# Substitutions in a minibinder against a Crotalus protein

The target is pregnancy-specific beta-1-glycoprotein 11-like from Crotalus, possibly a single domain of it.

Target sequence: MRWSGLILAVLTLASNFHPSEALRIVQFPPNPQVGRTVFLHVEDAQFPIQCDWFRGNGVNRNRQILKTEYNQVTARGPAYTGREDLWRGCALKIQNVQASDSGPYTLSMLELRGSEFITAVGHLQVSS

Starting minibinder: QYFVVLGIVYPAEQIRTALREALQMYQQTKKAGASPEKVEEIKDEVRRFYDASQRDLEEEEPSEDREELLRLIKEYKKQLN

Predicted starting complex, target first:
């Protein structure tokens, strides 16, 4: 018997959730150099209909980079530098990447079949 | 046969299933007696999904699978009334 729905590894460590598949955010390429293009890819998204990217840990309107709805940009927030764009499947594309771009990034995503936004944190490490 | 929908490549069968499931979400919400506001919210979300899917599929090369999916979208949109 498998658990249905989403099982997340979250900050609530006392939870008895059965984690199985959580959204994974993976940088590509794995060792990006300053000046190059990097992607934060979202694995296992199923028909994502809204994608909202934030700099740092957690959802914070003061650190919003950009938001899309049905693959159209609907907002660019205070953390938007002009180097970011939405890429396939809610991926975040960052051109001309800088050392200061290293650190955590938060995605808030809604899938077609989801009733709640899914939050995931990815990390970008730019080679120094 | 693979197509891009909402920026992700899917086999045609998976898209067909998503189109049907979206309609079922609306129908099940309505049948369960949800508030008029919730029913309208789901209806709008499904319509937006269909509109986006149609737009993406219209950019693809003509094929039997593409035409079938477009036909399903048109039929299912009529059922959102």
């Amino acid at each position: 018997m498998r658990w249905s729905g989403l099982i997340l590894a979250v900050l609530t460590l006392a939870s008895n959730f059965h984690p199985s598949e959580a959204l994974r955010i993976v940088q590509f390429p794995p060792n990006p150099q300053v000046g190059r293009t990097v992607f934060l890819h979202v694995e296992d998204a199923q028909f994502p209909i809204q994608c909202d990217w934030f700099r740092g840990n957690g959802v914070n309107r003061n650190r919003q980079i950009l938001k899309t709805e049905y693959n159209q940009v609907t907002a660019r927030g205070p953390a938007y530098t002009g180097r970011e764009d939405l890429w396939r499947g809610c991926a975040l594309k960052i051109q001309n990447v800088q050392a200061s771009d290293s650190g955590p990034y938060t995605l808030s995503m809604l899938e077609l079949r989801g009733s709640e936004f899914i939050t995931a944190v990815g990390h970008l490490q730019v080679s120094s | 046969q693979y197509f891009v929908v909402l920026g992700i490549v899917y086999p045609a069968e998976q898209i067909r299933t998503a189109l049907r499931e979206a309609l079922q979400m609306y129908q099940q919400t309505k049948k369960a007696g949800a508030s008029p506001e919730k029913v309208e919210e789901i209806k709008d979300e499904v319509r937006r999904f269909y509109d986006a899917s149609q737009r993406d599929l219209e950019e693809e090369e003509p094929s039997e699978d593409r035409e079938e999916l477009l036909r399903l979208i048109k039929e299912y949109k009529k059922q959102l009334n």

All structures and binding effects here are computed, and only experiments could confirm them.

## 1. Leu6Ser and Tyr10Asp

True or false: this variant is predicted to outperform the reference, meaning the best binder so far, here the starting design.

False, it is predicted to fall far short. The binder's loop residue Leu6 packs against target Phe47 and Tyr70, while Tyr10, on its second strand, lies against Phe47 and hydrogen-bonds to that residue's backbone. Small polar replacements probably cover these rings poorly, though the variant has no reliable pose to inspect.

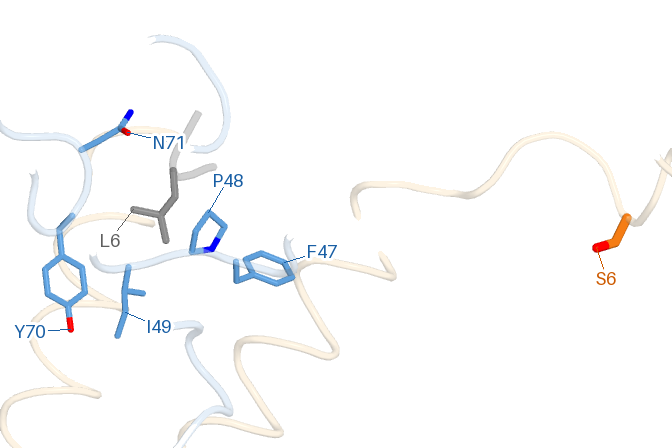
Leu6Ser overlaid on the reference pose, with the old side chain gray, the new one orange and target residues, including Phe47 and Tyr70, blue. In every panel, a dashed line is a polar contact in that particular model; the text counts only contacts that most of the models share.

## 2. Ala18Met and Phe49Gly

Where does this variant land relative to the reference?

Far below it in predicted binding. Ala18, in the binder's first helix, touches target Phe47, and Phe49, in the second, meets target Phe47 and Leu112. Methionine may crowd the site, while glycine removes a ring and tends to weaken helices. The resulting pose is uncertain, and either change could be responsible.

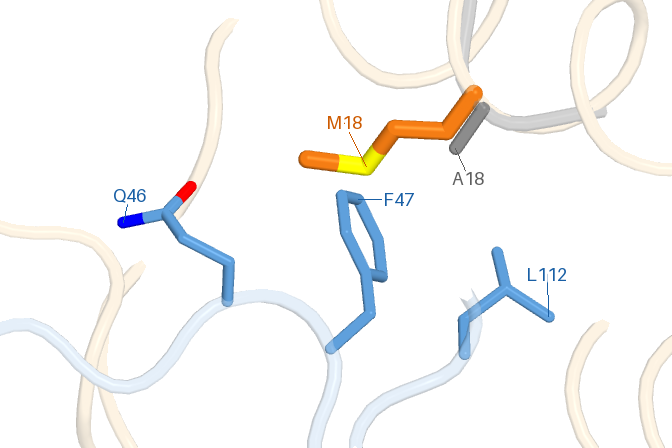
Ala18Met overlaid on the reference pose near target Gln46, Phe47 and Leu112.

## 3. Leu6Phe and Tyr10Lys

Will these substitutions let the binder engage the target more strongly?

No, it is expected to bind much less strongly. Both original side chains rest on target Phe47. Phenylalanine stays hydrophobic but is bulkier than leucine, and lysine swaps a flat ring for a flexible, charged chain. Either could spoil the fit, and no dependable pose emerges.

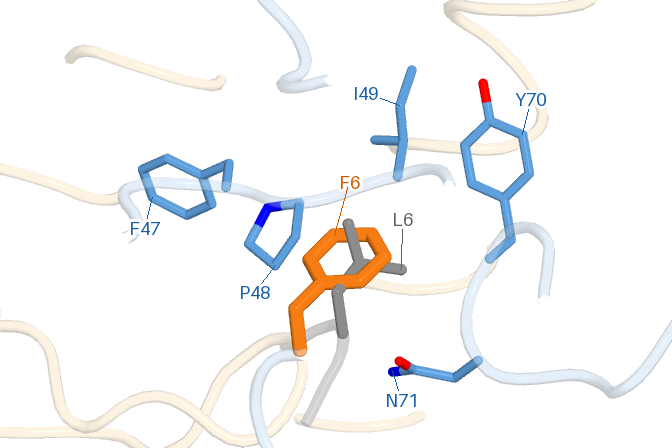
Leu6Phe beside target Phe47, Pro48 and Tyr70.

## 4. Gln14Glu and Arg48Gln

True or false: this variant would beat the reference.

False, it is predicted to underperform. Gln14, in the binder's first helix, packs against target Phe47. Arg48, in the second, leans on target Tyr70 and forms a salt bridge with target Glu69. The pair puts a negative charge near a hydrophobic ring and removes the bridging charge, but an unsettled pose leaves the cause open.

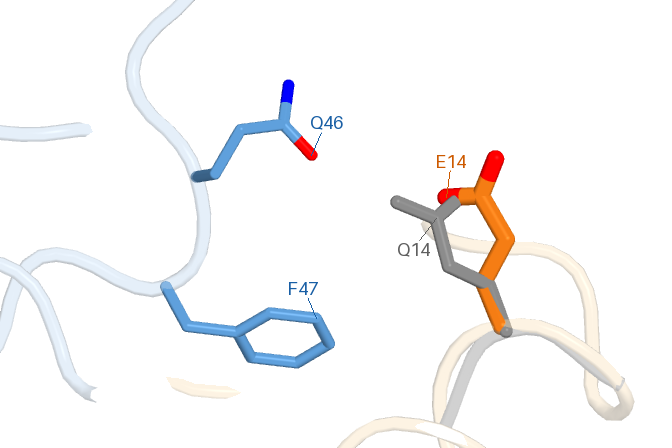
Gln14Glu overlaid on the reference pose beside target Gln46 and Phe47.

## 5. Val5His and Phe49Leu

Where does this pair place the binder against the reference?

Far below it, by prediction, and without a trustworthy pose. Val5, on the binder's first strand, shares target Phe47 with the binder's Phe49. Histidine is more polar than valine and leucine is smaller than phenylalanine, so both could loosen the hydrophobic enclosure.

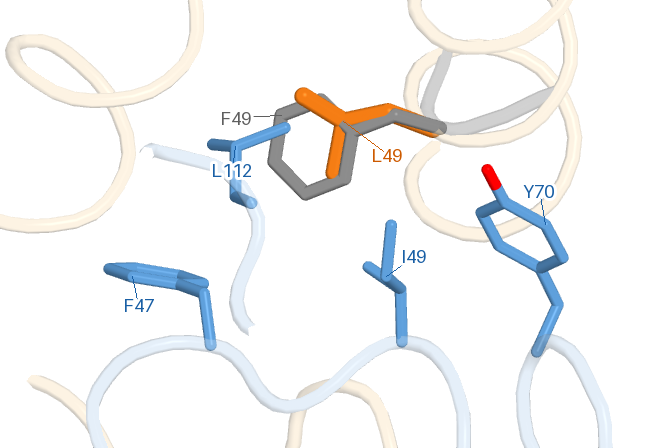
Phe49Leu overlaid on the reference pose near target Phe47, Ile49, Tyr70 and Leu112.

## 6. Tyr10Arg and Phe49Gln

Will this variant grip the target more tightly?

No, its predicted binding is far weaker. Both of the binder's aromatic rings that contact target Phe47 give way to flexible polar side chains. These plausibly suit a nonpolar surface poorly, although the complex cannot be placed with confidence.

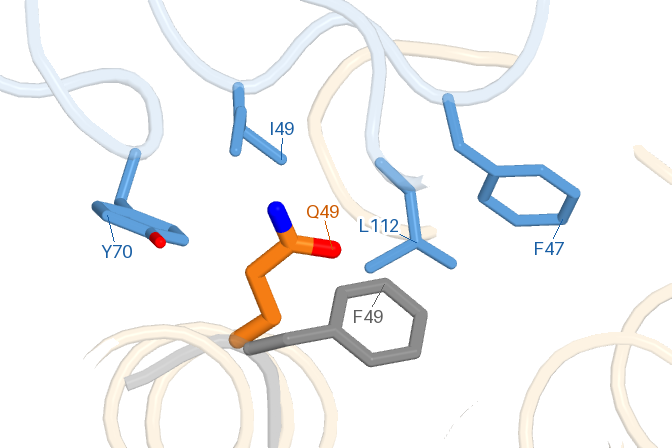
Phe49Gln overlaid on the reference pose near target Phe47 and Leu112.

## 7. Tyr10Met and Met25Tyr

True or false: this variant would bind better than the reference.

False, it is expected to do far worse, again with no clear pose. Methionine keeps position 10 hydrophobic but lacks tyrosine's ring and hydroxyl. Met25, in the binder's first helix, only grazes target Leu112, and a rigid ring may not fit there. Every Tyr10 replacement so far has come with another change, so its importance remains an inference.

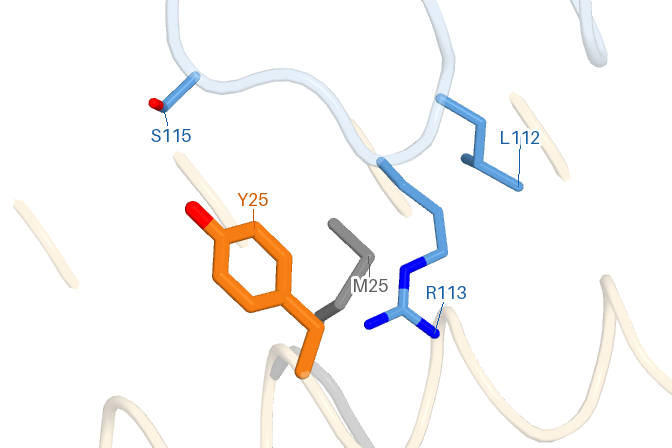
Met25Tyr overlaid on the reference pose near target Leu112, Arg113 and Ser115.

## 8. Phe49Tyr

Where does this single substitution land relative to the reference?

Far below it in the predictions. The binder gains just a hydroxyl on the ring that meets target Phe47 and Leu112, yet loses any convincing pose. The site may lack room for the group or a partner to hydrogen-bond with it.

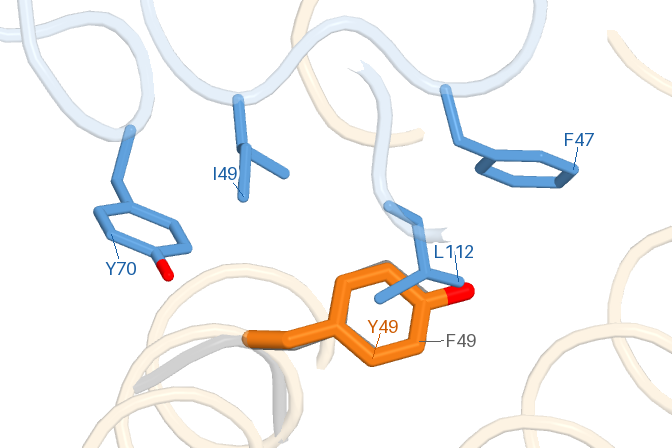
Phe49Tyr overlaid on the reference pose among target Phe47, Ile49, Tyr70 and Leu112.

## 9. Phe49Leu

Will leucine alone let the binder engage more strongly?

No, much less strongly, as modelled, and the pose is unreliable. Hydrophobicity is apparently not enough, and contact with target Phe47 and Leu112 seems to need phenylalanine's size and flat shape. This substitution could account for variant 5 by itself, leaving the effect of Val5His unknown.

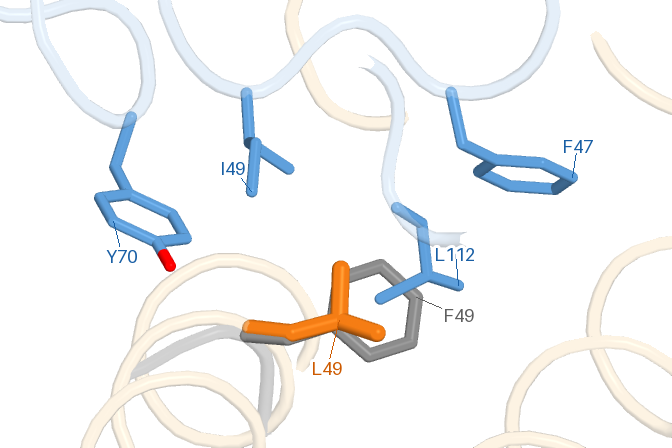
Phe49Leu overlaid on the reference pose beside target Phe47 and Leu112.

## 10. Glu45Asp

True or false: this variant would outperform the reference.

False, the two are predicted to roughly tie. Glu45, in the binder's second helix, hydrogen-bonds to target Tyr70 through both backbone and side chain. The shorter aspartate keeps only the backbone bond, suggesting that the side-chain bond adds little. The starting design remains the reference.

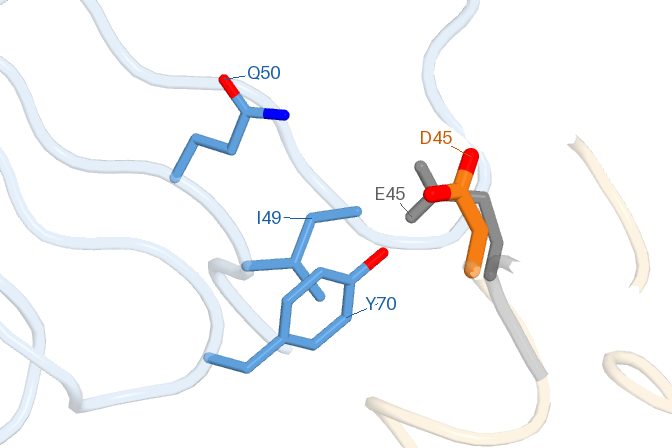
Glu45Asp near target Ile49, Gln50 and Tyr70.

## 11. Val9Pro and Gln14Lys

Where does this variant stand relative to the reference?

Above it in predicted binding, so it becomes the reference. Lys14 preserves the packing against target Phe47 and adds a hydrogen bond to target Gln46. Position 9, on the binder's second strand, has no consistent target contact before or after, though proline could stiffen the backbone. Either substitution may contribute.

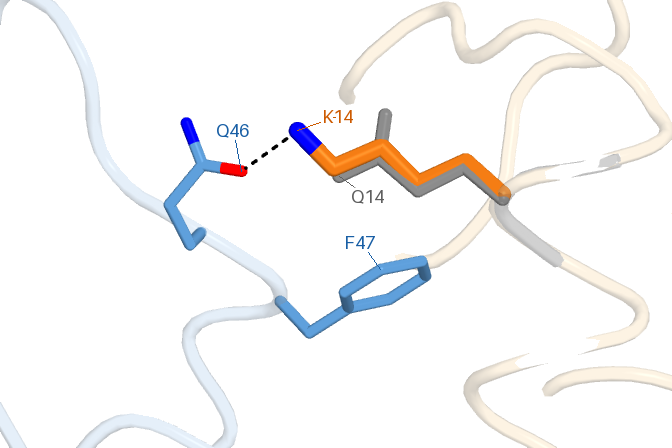
Gln14Lys beside target Gln46 and Phe47, with the old binder overlaid on the new pose.

## 12. Phe3Leu and Gln54Arg

Will these substitutions strengthen the binder's hold?

Yes, binding is predicted to be stronger, and both are carried forward. Neither position 3, on the binder's first strand, nor 54, in its second helix, steadily touches the target, so direct contacts do not explain the gain. The pose shifts, however: the binder's Tyr10 adds a hydrogen bond to the backbone of target Ala45, and its Phe49 reaches target Tyr70. The benefit may be indirect.

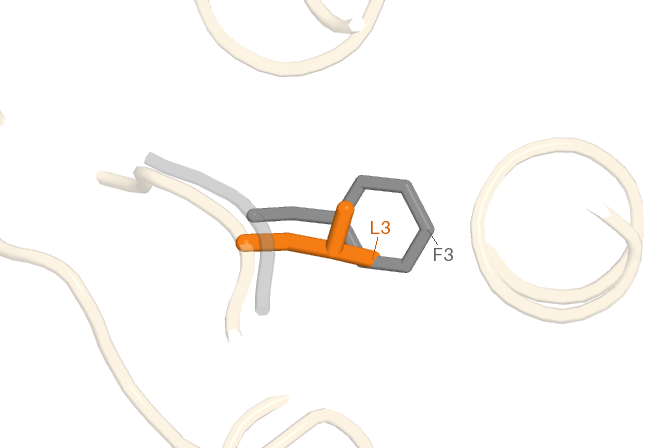
Phe3Leu, with no target residue close enough to be drawn.

## 13. Leu6Phe and Ile8Val

True or false: this variant would surpass the updated reference.

False, it is predicted to fall far behind. Ile8, on the binder's second strand, packs against target Ala45, Pro48 and Gly89, whereas valine merely brushes Ala45 and Gly89. Phe6 leaves target Phe47, packing instead against target Pro48, Ile49, Tyr70 and Asn71 and forming a backbone hydrogen bond with Gly89.

The binder shifts. Its Ala22 and Met25 meet target Trp3, and its Asp56 bonds to target Asn71, but its Glu21 stops packing on target Arg113 and its Phe49 leaves Tyr70. The new contacts apparently do not compensate for the original fit.

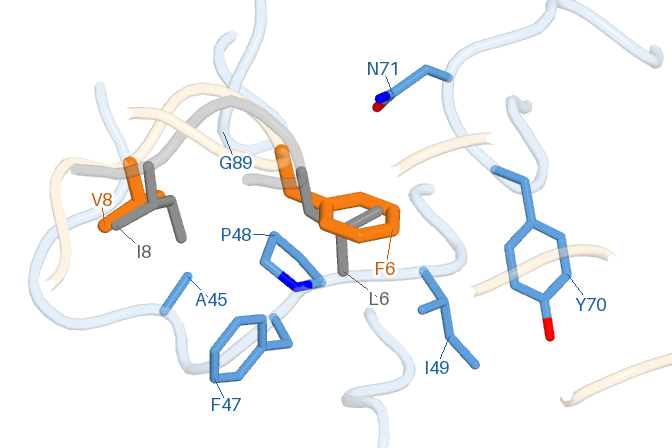
Leu6Phe and Ile8Val near target Ala45, Phe47, Pro48, Tyr70 and Gly89, with the old binder overlaid on the new pose.

## 14. Glu45Arg

Where does this variant land relative to the reference?

Far above it in predicted binding, making it the new reference. By this stage the binder's Glu45 offers only its backbone bond to target Tyr70. Arginine keeps that bond, packs against target Ile49 and Leu112, and hydrogen-bonds to the backbone of target Leu112 and Gly114. Its long stem and hydrogen-bond-donating tip probably supply what neither glutamate nor aspartate can, outweighing the lost contact between binder Phe49 and target Tyr70.

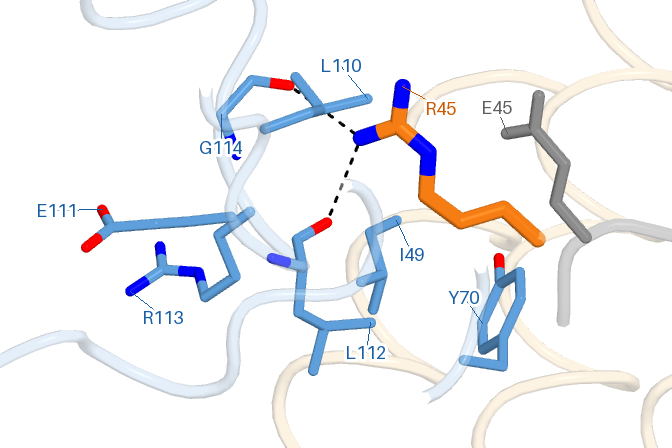
Glu45Arg among target Ile49, Tyr70, Leu112 and Gly114.

## 15. Lys14Gln and Arg54Ile

Will this pair let the binder engage more strongly?

No, about as strongly, according to the prediction, so the reference stays. Gln14 now makes the same contacts as lysine, bonding to target Gln46 and packing against target Phe47. Position 54 still has no lasting target contact. Unless the effects cancel, neither positive charge seems essential.

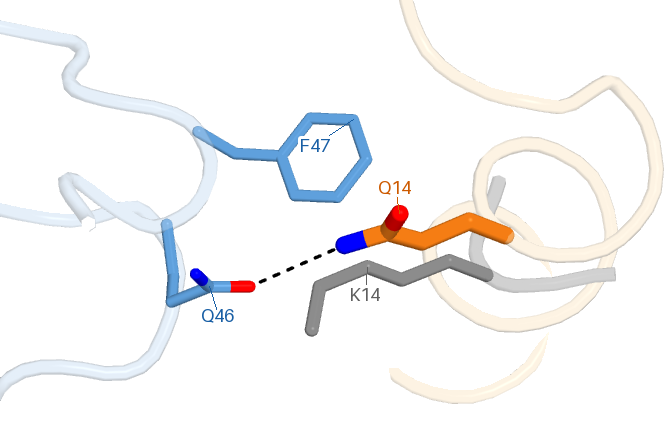
Lys14Gln beside target Gln46 and Phe47.

## 16. Arg48Leu

True or false: this variant would outperform the reference.

False, a near tie is predicted, and the reference is unchanged. The binder's Leu48 gives up the salt bridge to target Glu69 but still packs against target Tyr70. The bridge therefore looks dispensable here, provided a hydrophobic side chain covers the ring.

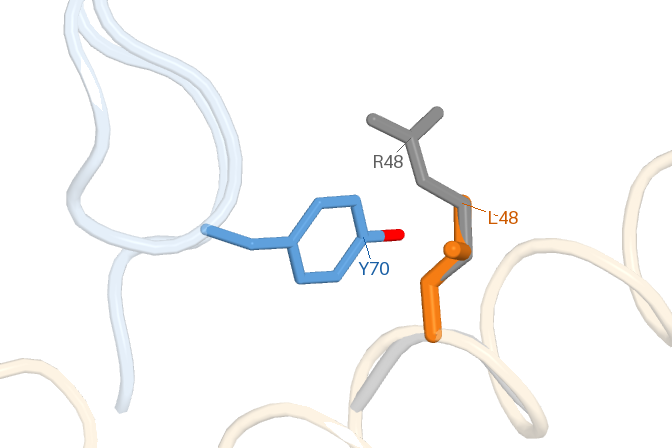
Arg48Leu beside target Tyr70, with the old binder overlaid on the new pose.

## What the predictions favor

The best design is variant 14, carrying Phe3Leu, Val9Pro, Gln14Lys, Glu45Arg and Gln54Arg. Its interface is modelled with confidence, and it is predicted to bind far better than the starting design.

Final minibinder: QYLVVLGIPYPAEKIRTALREALQMYQQTKKAGASPEKVEEIKDRVRRFYDASRRDLEEEEPSEDREELLRLIKEYKKQLN

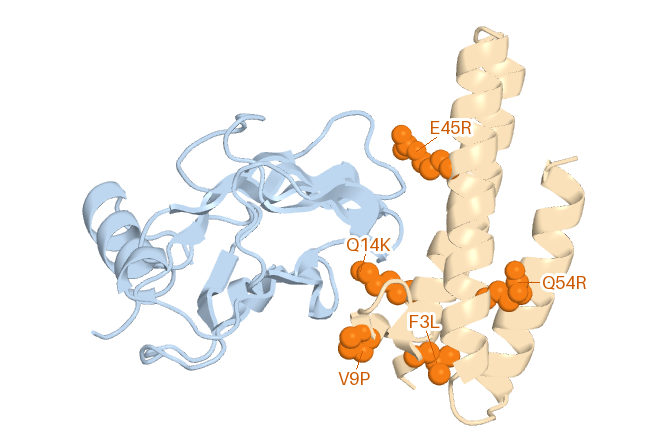
The final complex, with the target pale blue, the binder pale orange and the substituted side chains as orange spheres.

The predictions favor a close, largely hydrophobic enclosure of target Phe47, built from binder Val5, Leu6, Tyr10, Lys14, Ile15, Ala18 and Phe49. Position 49 is the clearest requirement, since even tyrosine or leucine is very costly. Keeping Leu6, Ile8 and Tyr10 also looks prudent, though each was changed only alongside another residue.

Around that core, the target's Leu112–Gly114 loop favors arginine at binder position 45, where it can both pack and donate hydrogen bonds. Binder Glu21 pairs with Arg113 in that loop, a contact left untested. Position 14 accepts lysine or glutamine beside target Gln46, and position 48 accepts arginine or leucine against target Tyr70.

The predictions argue against an acid at position 45, against reshaping the hydrophobic side chains around target Phe47, and against accepting new contacts at the expense of that fit.